# A minibinder for a DUF2524 protein

The target is a DUF2524 domain-containing protein from Bacillales, possibly shown here as just one domain. Its site is a largely helical surface that mixes hydrophobic and polar side chains.

Target sequence: MATRASVDQHINRAEEACKYALEQLEVANQQEHYNTTEYIDAQMMLNESYMELQKLMLSSNKQQKERLYRMQLQINRIQNDMILDQQNLLM

Starting binder, 91 residues: SIEEEAEEIIEKSKKVLKKVKEISVKDLKKIVIKIIEEAIEEFKDSDALSESDKQLLKKLKRAVKKTDSKRFLIAVLLQVLQIAVKALANQ

The two are predicted to dock like this:
Amino acid sequence: MATRASVDQHINRAEEACKYALEQLEVANQQEHYNTTEYIDAQMMLNESYMELQKLMLSSNKQQKERLYRMQLQINRIQNDMILDQQNLLM
Amino acid sequence: SIEEEAEEIIEKSKKVLKKVKEISVKDLKKIVIKIIEEAIEEFKDSDALSESDKQLLKKLKRAVKKTDSKRFLIAVLLQVLQIAVKALANQ
Repeated sequence: MATRASVDQHINRAEEACKYALEQLEVANQQEHYNTTEYIDAQMMLNESYMELQKLMLSSNKQQKERLYRMQLQINRIQNDMILDQQNLLM
Repeated sequence: SIEEEAEEIIEKSKKVLKKVKEISVKDLKKIVIKIIEEAIEEFKDSDALSESDKQLLKKLKRAVKKTDSKRFLIAVLLQVLQIAVKALANQ
């Protein structure tokens, strides 16, 4: 069974990944020919956080599952913004 | 089984992502299209994915065929990986 401290730690790491990804999305939006290394790193970090939260949910009680799910929704929103922004630029 | 099919998609996606910086745009495009096609076929008659997620896979396939952006191909592959993880979690 996952502990509250373990869930808190994973949520905090996911929040840091989200912050980094939002910063990289903002930089990409400001630059016409933005080089993508940090952007790709952000995409990978968001995905890794998403998968870590999913795994932790399997061993979490109902209350902690809800917290983890809400964090995953935040990750998905940023991931969607990163896809739609690139798709719009290519159209 | 859906579990085995989801795990196969996940493993293929992770292997590609581990070497993604070394893969050419041309080769990555082919690999991503093939992975999406496999996911569409394997999940089409399954309740493991919502109808919305099944449609998203089809939309992502069409978008990938129109692009030569490596950032976009990586974003799509990460989304496909997360969809497969969701399918596995629903088992």

All structures and binding effects here are computed, and none has been checked by experiment. Each mutant is compared with the baseline, the best design so far, initially the starting binder. Substitutions are always in the binder, and the residues they contact belong to the target.

## Helix 4 and its neighbors

What does leucine in place of Ile74 do? Predicted binding is essentially unchanged, so the baseline stays. Leucine keeps isoleucine's contact with target Ile40 and also reaches Gln43. Either isomer apparently covers this hydrophobic spot.

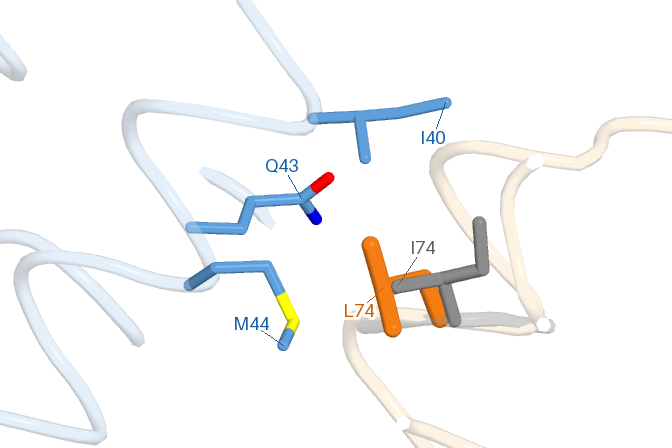
Leucine in place of Ile74 near target Ile40, Gln43 and Met44, with the old side chain gray, the new one orange and target residues blue. Each close-up shows one of several predicted models, with close polar atoms joined by dashes; the text follows the consensus of the predictions, so the two can differ.

How do lysine in place of Arg71, leucine in place of Phe72 and threonine in place of Leu81 fare? The mutant is a poorer predicted binder and is dropped. The original residues rest on target Thr36 and Tyr39, Ile83 and Gln86, and Met51, respectively. All three shrink, possibly weakening packing, but no reliable pose emerges to show which matters.

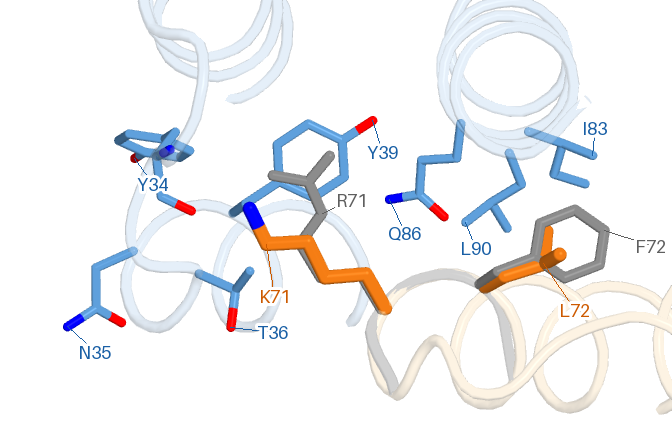
Lysine in place of Arg71 and leucine in place of Phe72, laid onto the baseline's pose near target Tyr39, Ile83 and Gln86.

What about glutamine in place of Leu17 with aspartate in place of Thr67? The pair is predicted to be tolerated, without displacing the baseline. Glutamine preserves helix 1's packing on target Met44, and its amide hydrogen-bonds to Asn47. Asp67, in a loop, only grazes Asn88. Binder Glu7 gains a salt bridge to Lys55 while Leu81 loses Met51, so the changes may cancel.

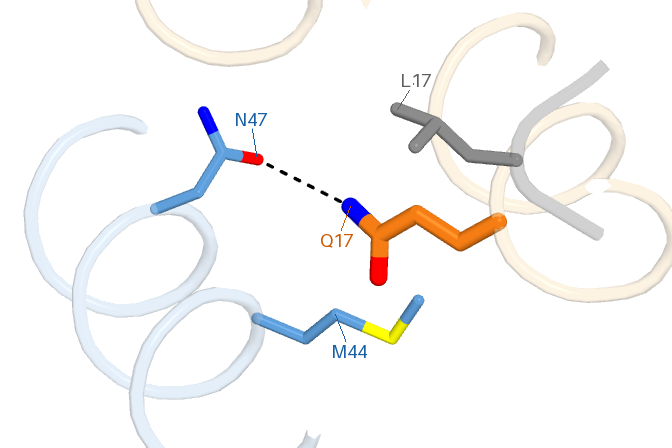
Glutamine in place of Leu17 beside target Met44 and Asn47.

What follows from leucine in place of Arg71 and aspartate in place of Lys86? The calculation shows no real preference, and the baseline stands. Leu71 keeps target Thr36 and trades Tyr39 for Tyr34, Ile40 and Gln86. Position 86, previously unengaged, hydrogen-bonds to Tyr50. A positive charge at 71 seems dispensable.

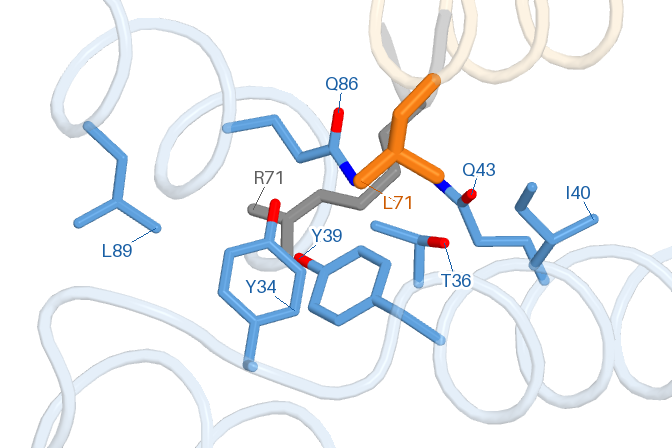
Leucine in place of Arg71 among target Tyr34, Thr36, Tyr39, Ile40 and Gln86.

What happens with tyrosine in place of Ala63 and methionine in place of both Thr67 and Arg71? This mutant is disfavored by the calculation and set aside. Of the original three, only Arg71 steadily touches the target. The new binding geometry is uncertain, and contacts do not explain the decline.

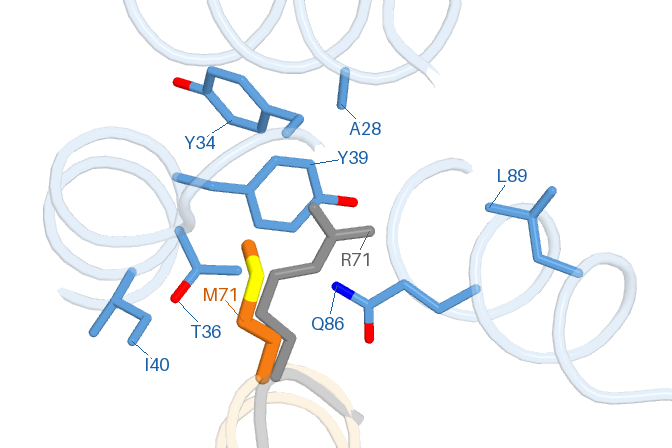
Methionine in place of Arg71, laid onto the baseline's pose near target Tyr34, Thr36 and Tyr39.

How does the binder take alanine in place of Ser69, isoleucine in place of Phe72 and arginine in place of Leu78? Together they are predicted to impair binding and are discarded. No dependable pose results. Ser69 has no steady partner and Phe72 lies on target Ile83 and Gln86, while Leu78 sits centrally against Gln43 and Asn47. Burying a charge there could be costly, though that substitution is not isolated.

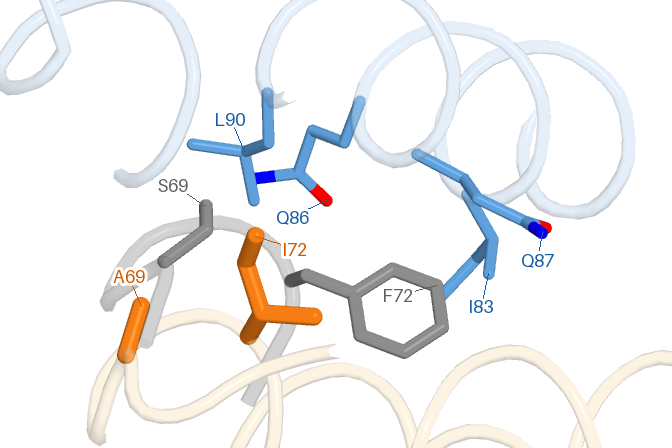
Isoleucine in place of Phe72 and alanine in place of Ser69 near target Ile83, Gln86 and Gln87.

## Along the face of helix 4

What comes of threonine in place of Val85 and leucine in place of Ala89? The modelled interface holds about level, leaving the baseline unchanged. Threonine keeps target Met51, gives up Gln54 and hydrogen-bonds to Asn47. Leucine covers Tyr50, Met51 and Gln54, where alanine only brushes Gln54. However, the binder shifts and exchanges other contacts, including Lys21's salt bridge to Asp41, perhaps offsetting the gains.

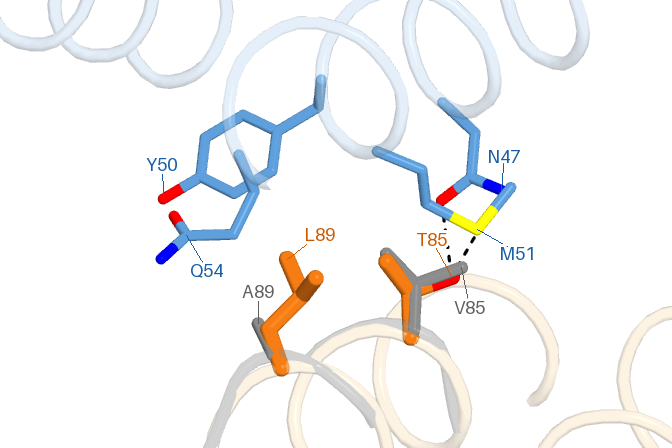
Threonine in place of Val85 and leucine in place of Ala89 near target Asn47, Tyr50, Met51 and Gln54, with the old binder laid onto the new pose.

What results from proline in place of Phe72, glutamate in place of Ala75 and methionine in place of Lys86? The combination is predicted to be damaging and is not kept. Phe72 and Ala75 both lean on target Ile83, while Lys86 has no steady partner. A long, charged glutamate plausibly fits that hydrophobic spot badly, and proline forfeits the ring's packing, but the mutant cannot be placed with confidence.

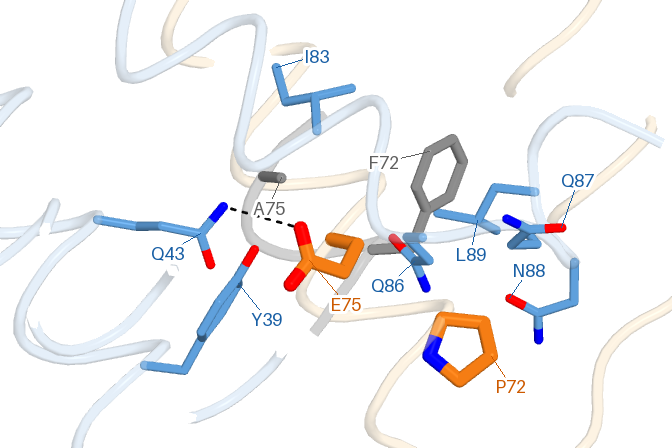
Glutamate in place of Ala75 and proline in place of Phe72 near target Gln43, Ile83 and Gln86.

What about leucine in place of Phe72 with arginine in place of binder Gln79? This is a better predicted binder and becomes the baseline. Leucine retains target Ile83 but lets go of Gln86. Where glutamine only skims Asn80 and Ile83, the longer arginine lies against the target's own Gln79. Credit cannot be divided, but Leu72 alone now seems an unlikely explanation for the earlier triple mutant's decline.

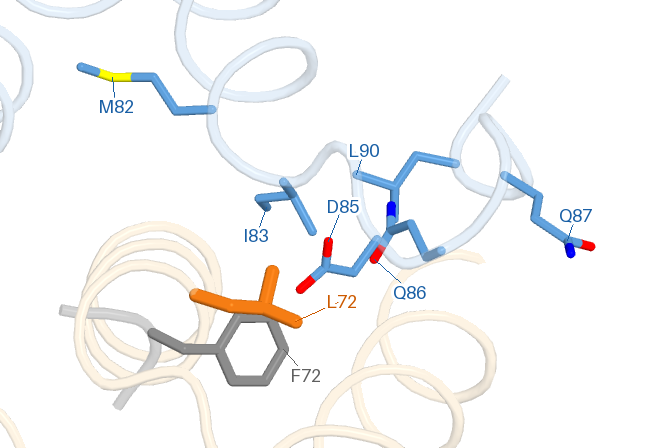
Leucine in place of Phe72 near target Ile83, Gln86 and Gln87.

How do phenylalanine in place of Leu56 and lysine in place of Gln82 fare? The modelled interface deteriorates sharply, and neither is retained. Leu56, in helix 3, scarcely meets target Leu90, whereas Gln82 packs on Tyr50 and hydrogen-bonds to Asn76 and Gln79. Lysine adds charge and cannot accept hydrogen bonds, which may disrupt this polar cluster. Without a trustworthy pose, the phenylalanine remains a suspect too.

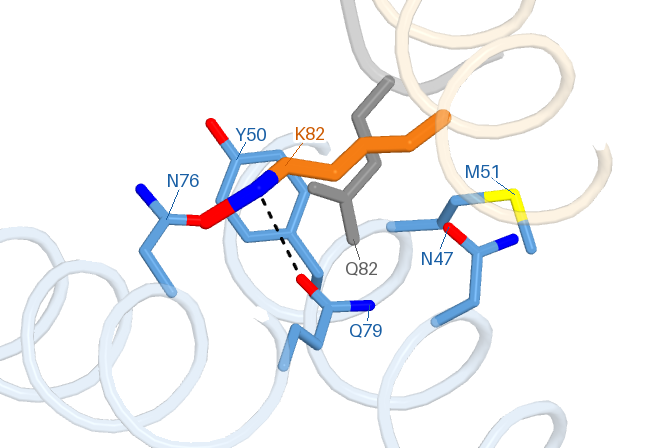
Lysine in place of Gln82 among target Asn47, Tyr50, Asn76 and Gln79.

## The loops and the rim of the site

What is the effect of proline in place of Ser24 and arginine in place of Lys70? The pair is favored by the calculation and carried forward. Neither original residue holds the target. Pro24 still does not, and Arg70 just brushes Ile40, although binder Arg79 gains packing on Asn76. Contacts explain little here; proline may stiffen its loop.

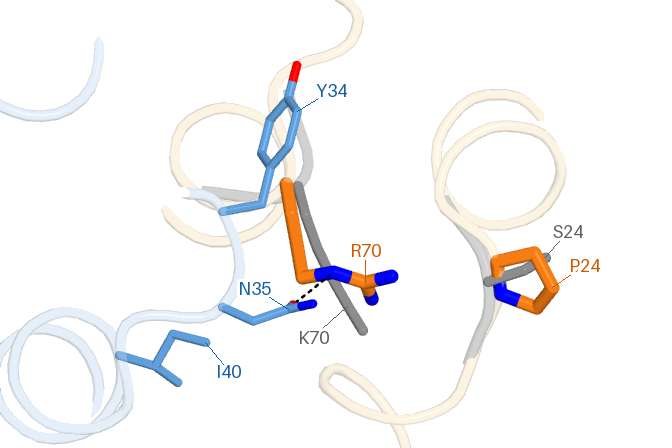
Arginine in place of Lys70 and proline in place of Ser24, with target Tyr34, Asn35 and Ile40.

What happens with alanine in place of Arg71, glycine in place of Ala75 and histidine in place of Ala89? The modelled interface improves greatly, giving a new baseline. Ala71 keeps arginine's packing on target Tyr39 and backbone hydrogen bond to Gln43. Gly75 only grazes Gln43 and Ile83, where alanine packs on Ile83. His89 turns a faint touch on Gln54 into packing and a hydrogen bond. Binder Leu17 and Lys21 lose packing, and Ile74 loses Gln43. Smaller residues may let helix 4 seat better while histidine secures its tip, but no single substitution can be credited.

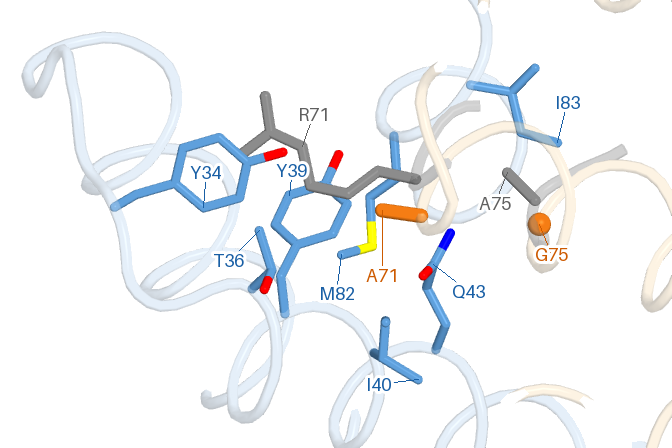
Alanine in place of Arg71 and glycine in place of Ala75 near target Tyr39, Ile40, Gln43 and Ile83.

What do leucine in place of Val20 and tyrosine in place of His89 bring? They make a poorer predicted binder and are left behind. Position 20 loses its slight contact with target Met44. Tyrosine packs on Gln54 and Leu58 but lacks histidine's hydrogen bond, and binder Leu81 leaves Met51. Either of these last two losses could outweigh the added packing.

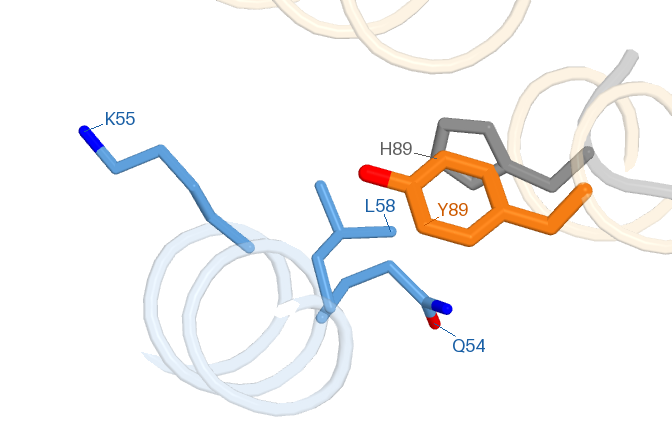
Tyrosine in place of His89 beside target Gln54, Lys55 and Leu58.

## The center of the interface

How does tyrosine in place of both Arg70 and Leu78 fare? Predicted binding hardly moves, so the baseline remains. Position 70 trades packing on target Ile40 for a backbone hydrogen bond to Asn35. Tyr78 covers Gln43, Met44 and Asn47 just as leucine does, suggesting room for an uncharged ring.

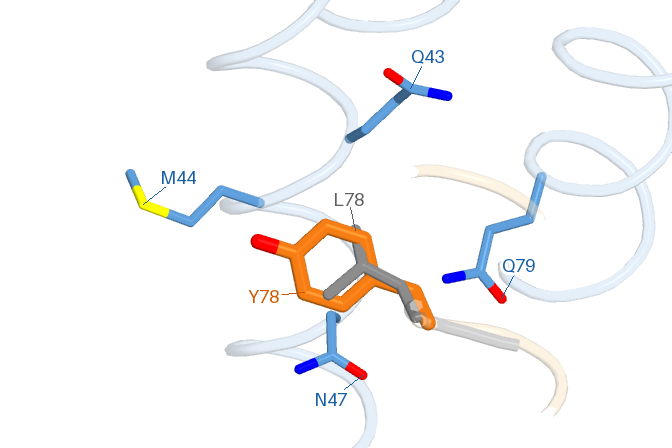
Tyrosine in place of Leu78 near target Gln43, Met44 and Asn47.

And tyrosine in place of Leu78 with lysine in place of Val20? This too is predicted to be tolerated, and the baseline is unchanged. Lys20 reaches target Ile40, whereas valine only skims Met44. Tyr78 again keeps leucine's partners, so its extra bulk appears to add little.

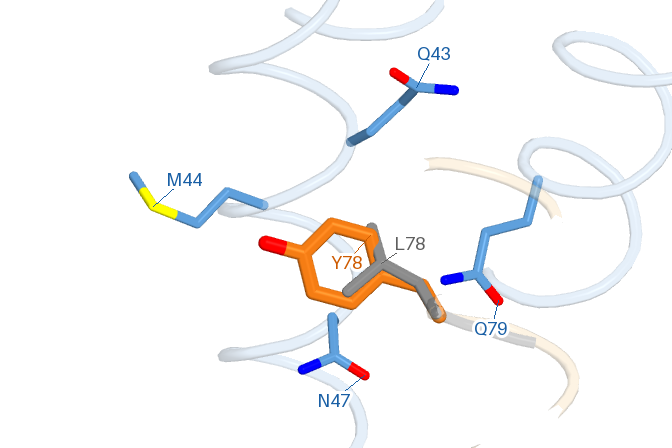
Tyrosine in place of Leu78, with target Gln43, Met44, Asn47 and Gln79.

What about tryptophan in place of Leu17 with leucine in place of Gly75? The mutant is strongly disfavored by the calculation and dropped. Leu17 lightly touches target Met44, and Gly75 grazes Gln43 and Ile83. No credible pose forms. Crowding at 75 would fit the earlier glutamate result, although the bulky tryptophan could also be responsible.

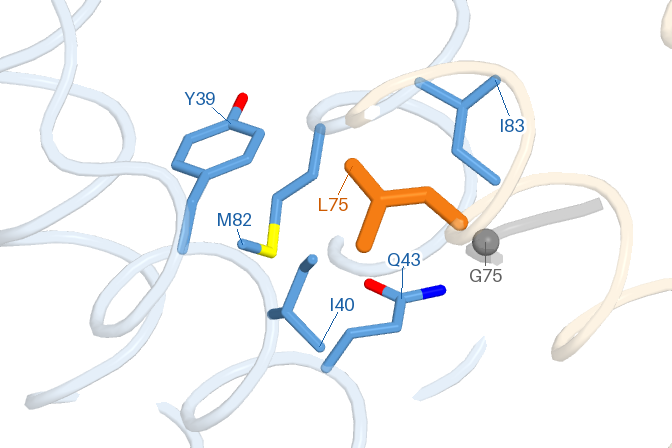
Leucine in place of Gly75 near target Tyr39, Gln43 and Ile83.

What does threonine in place of Gln82 do? It is predicted to improve binding and joins the baseline. Threonine keeps the packing on target Tyr50 and the hydrogen bond to Gln79, surrendering bonds to Asn47 and Asn76 and contact with Met51. Meanwhile binder Ala71, Arg79 and Val85 gain packing on Ile40, Ile83 and Tyr50, respectively. A shorter polar side chain probably lets the helix settle closer.

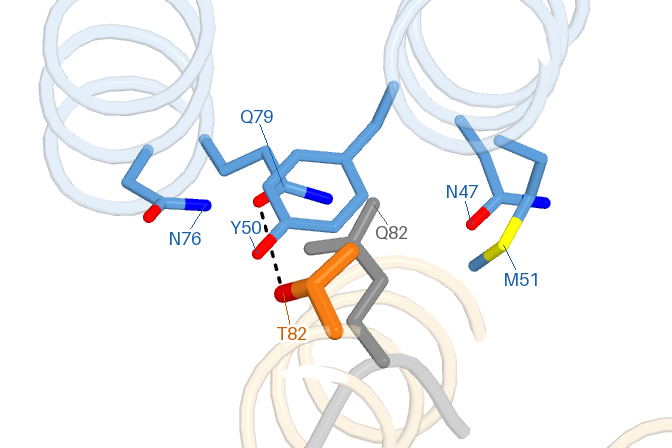
Threonine in place of Gln82 among target Asn47, Tyr50, Asn76 and Gln79.

What follows from leucine in place of Ile74 and methionine in place of Arg79? They are predicted to be highly damaging, and the baseline stands. Leu74 adds target Gln43 and Met44 to its Ile40 contact. Methionine still packs on Gln79 and Ile83 but loses arginine's contact with Asn76 and hydrogen bond to Asn80. Binder Thr82 also loses its bond to target Gln79. Since Leu74 alone is neutral in the starting design, removing arginine is the likelier cause.

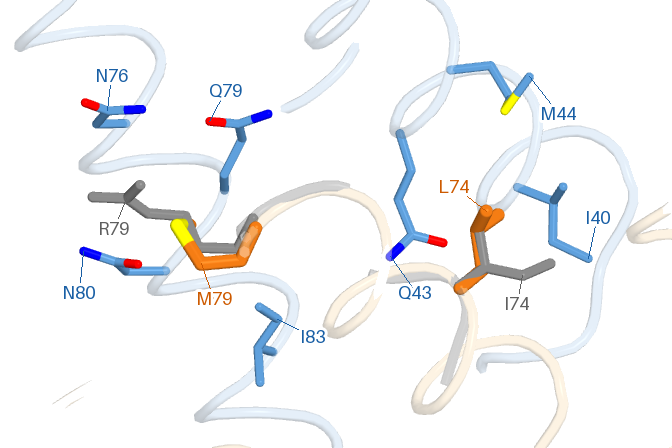
Methionine in place of Arg79 and leucine in place of Ile74 near target Ile40, Gln43, Asn76, Gln79, Asn80 and Ile83.

## What the target wants

The best design is the Thr82 mutant, which also carries Pro24, Arg70, Ala71, Leu72, Gly75, Arg79 and His89. It is a far better predicted binder than the start, with a confidently modelled interface.

Final sequence: SIEEEAEEIIEKSKKVLKKVKEIPVKDLKKIVIKIIEEAIEEFKDSDALSESDKQLLKKLKRAVKKTDSRALLIGVLLRVLTIAVKALHNQ

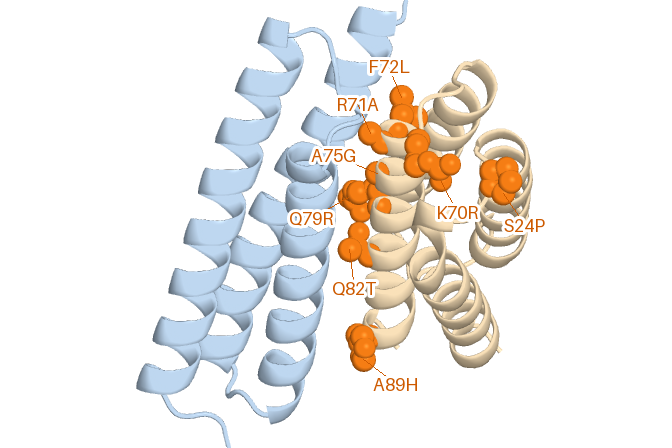
The final complex, with the target pale blue, the binder pale orange and side chains that differ from the start as orange spheres.

The predictions favor an interface carried by helix 4. Hydrophobic binder residues line it: Ile74 on target Ile40, Leu78 on Gln43, Met44 and Asn47, Leu81 on Met51, and Val85 on Tyr50, Met51 and Gln54. Small residues appear to suit positions 71 and 75, with binder residues 69 to 72 hydrogen-bonding, largely through backbone, to target Asn35, Gln43 and Gln86.

Opposite the target's polar patches, the calculations favor arginine at 79 to reach Asn80, a short threonine at 82 to meet Gln79, and histidine at 89 beside Gln54. They caution against bulk at 75, positive charge at 78 or 82, methionine at 79 and tyrosine at 89, though each warning comes from a mutant with several substitutions.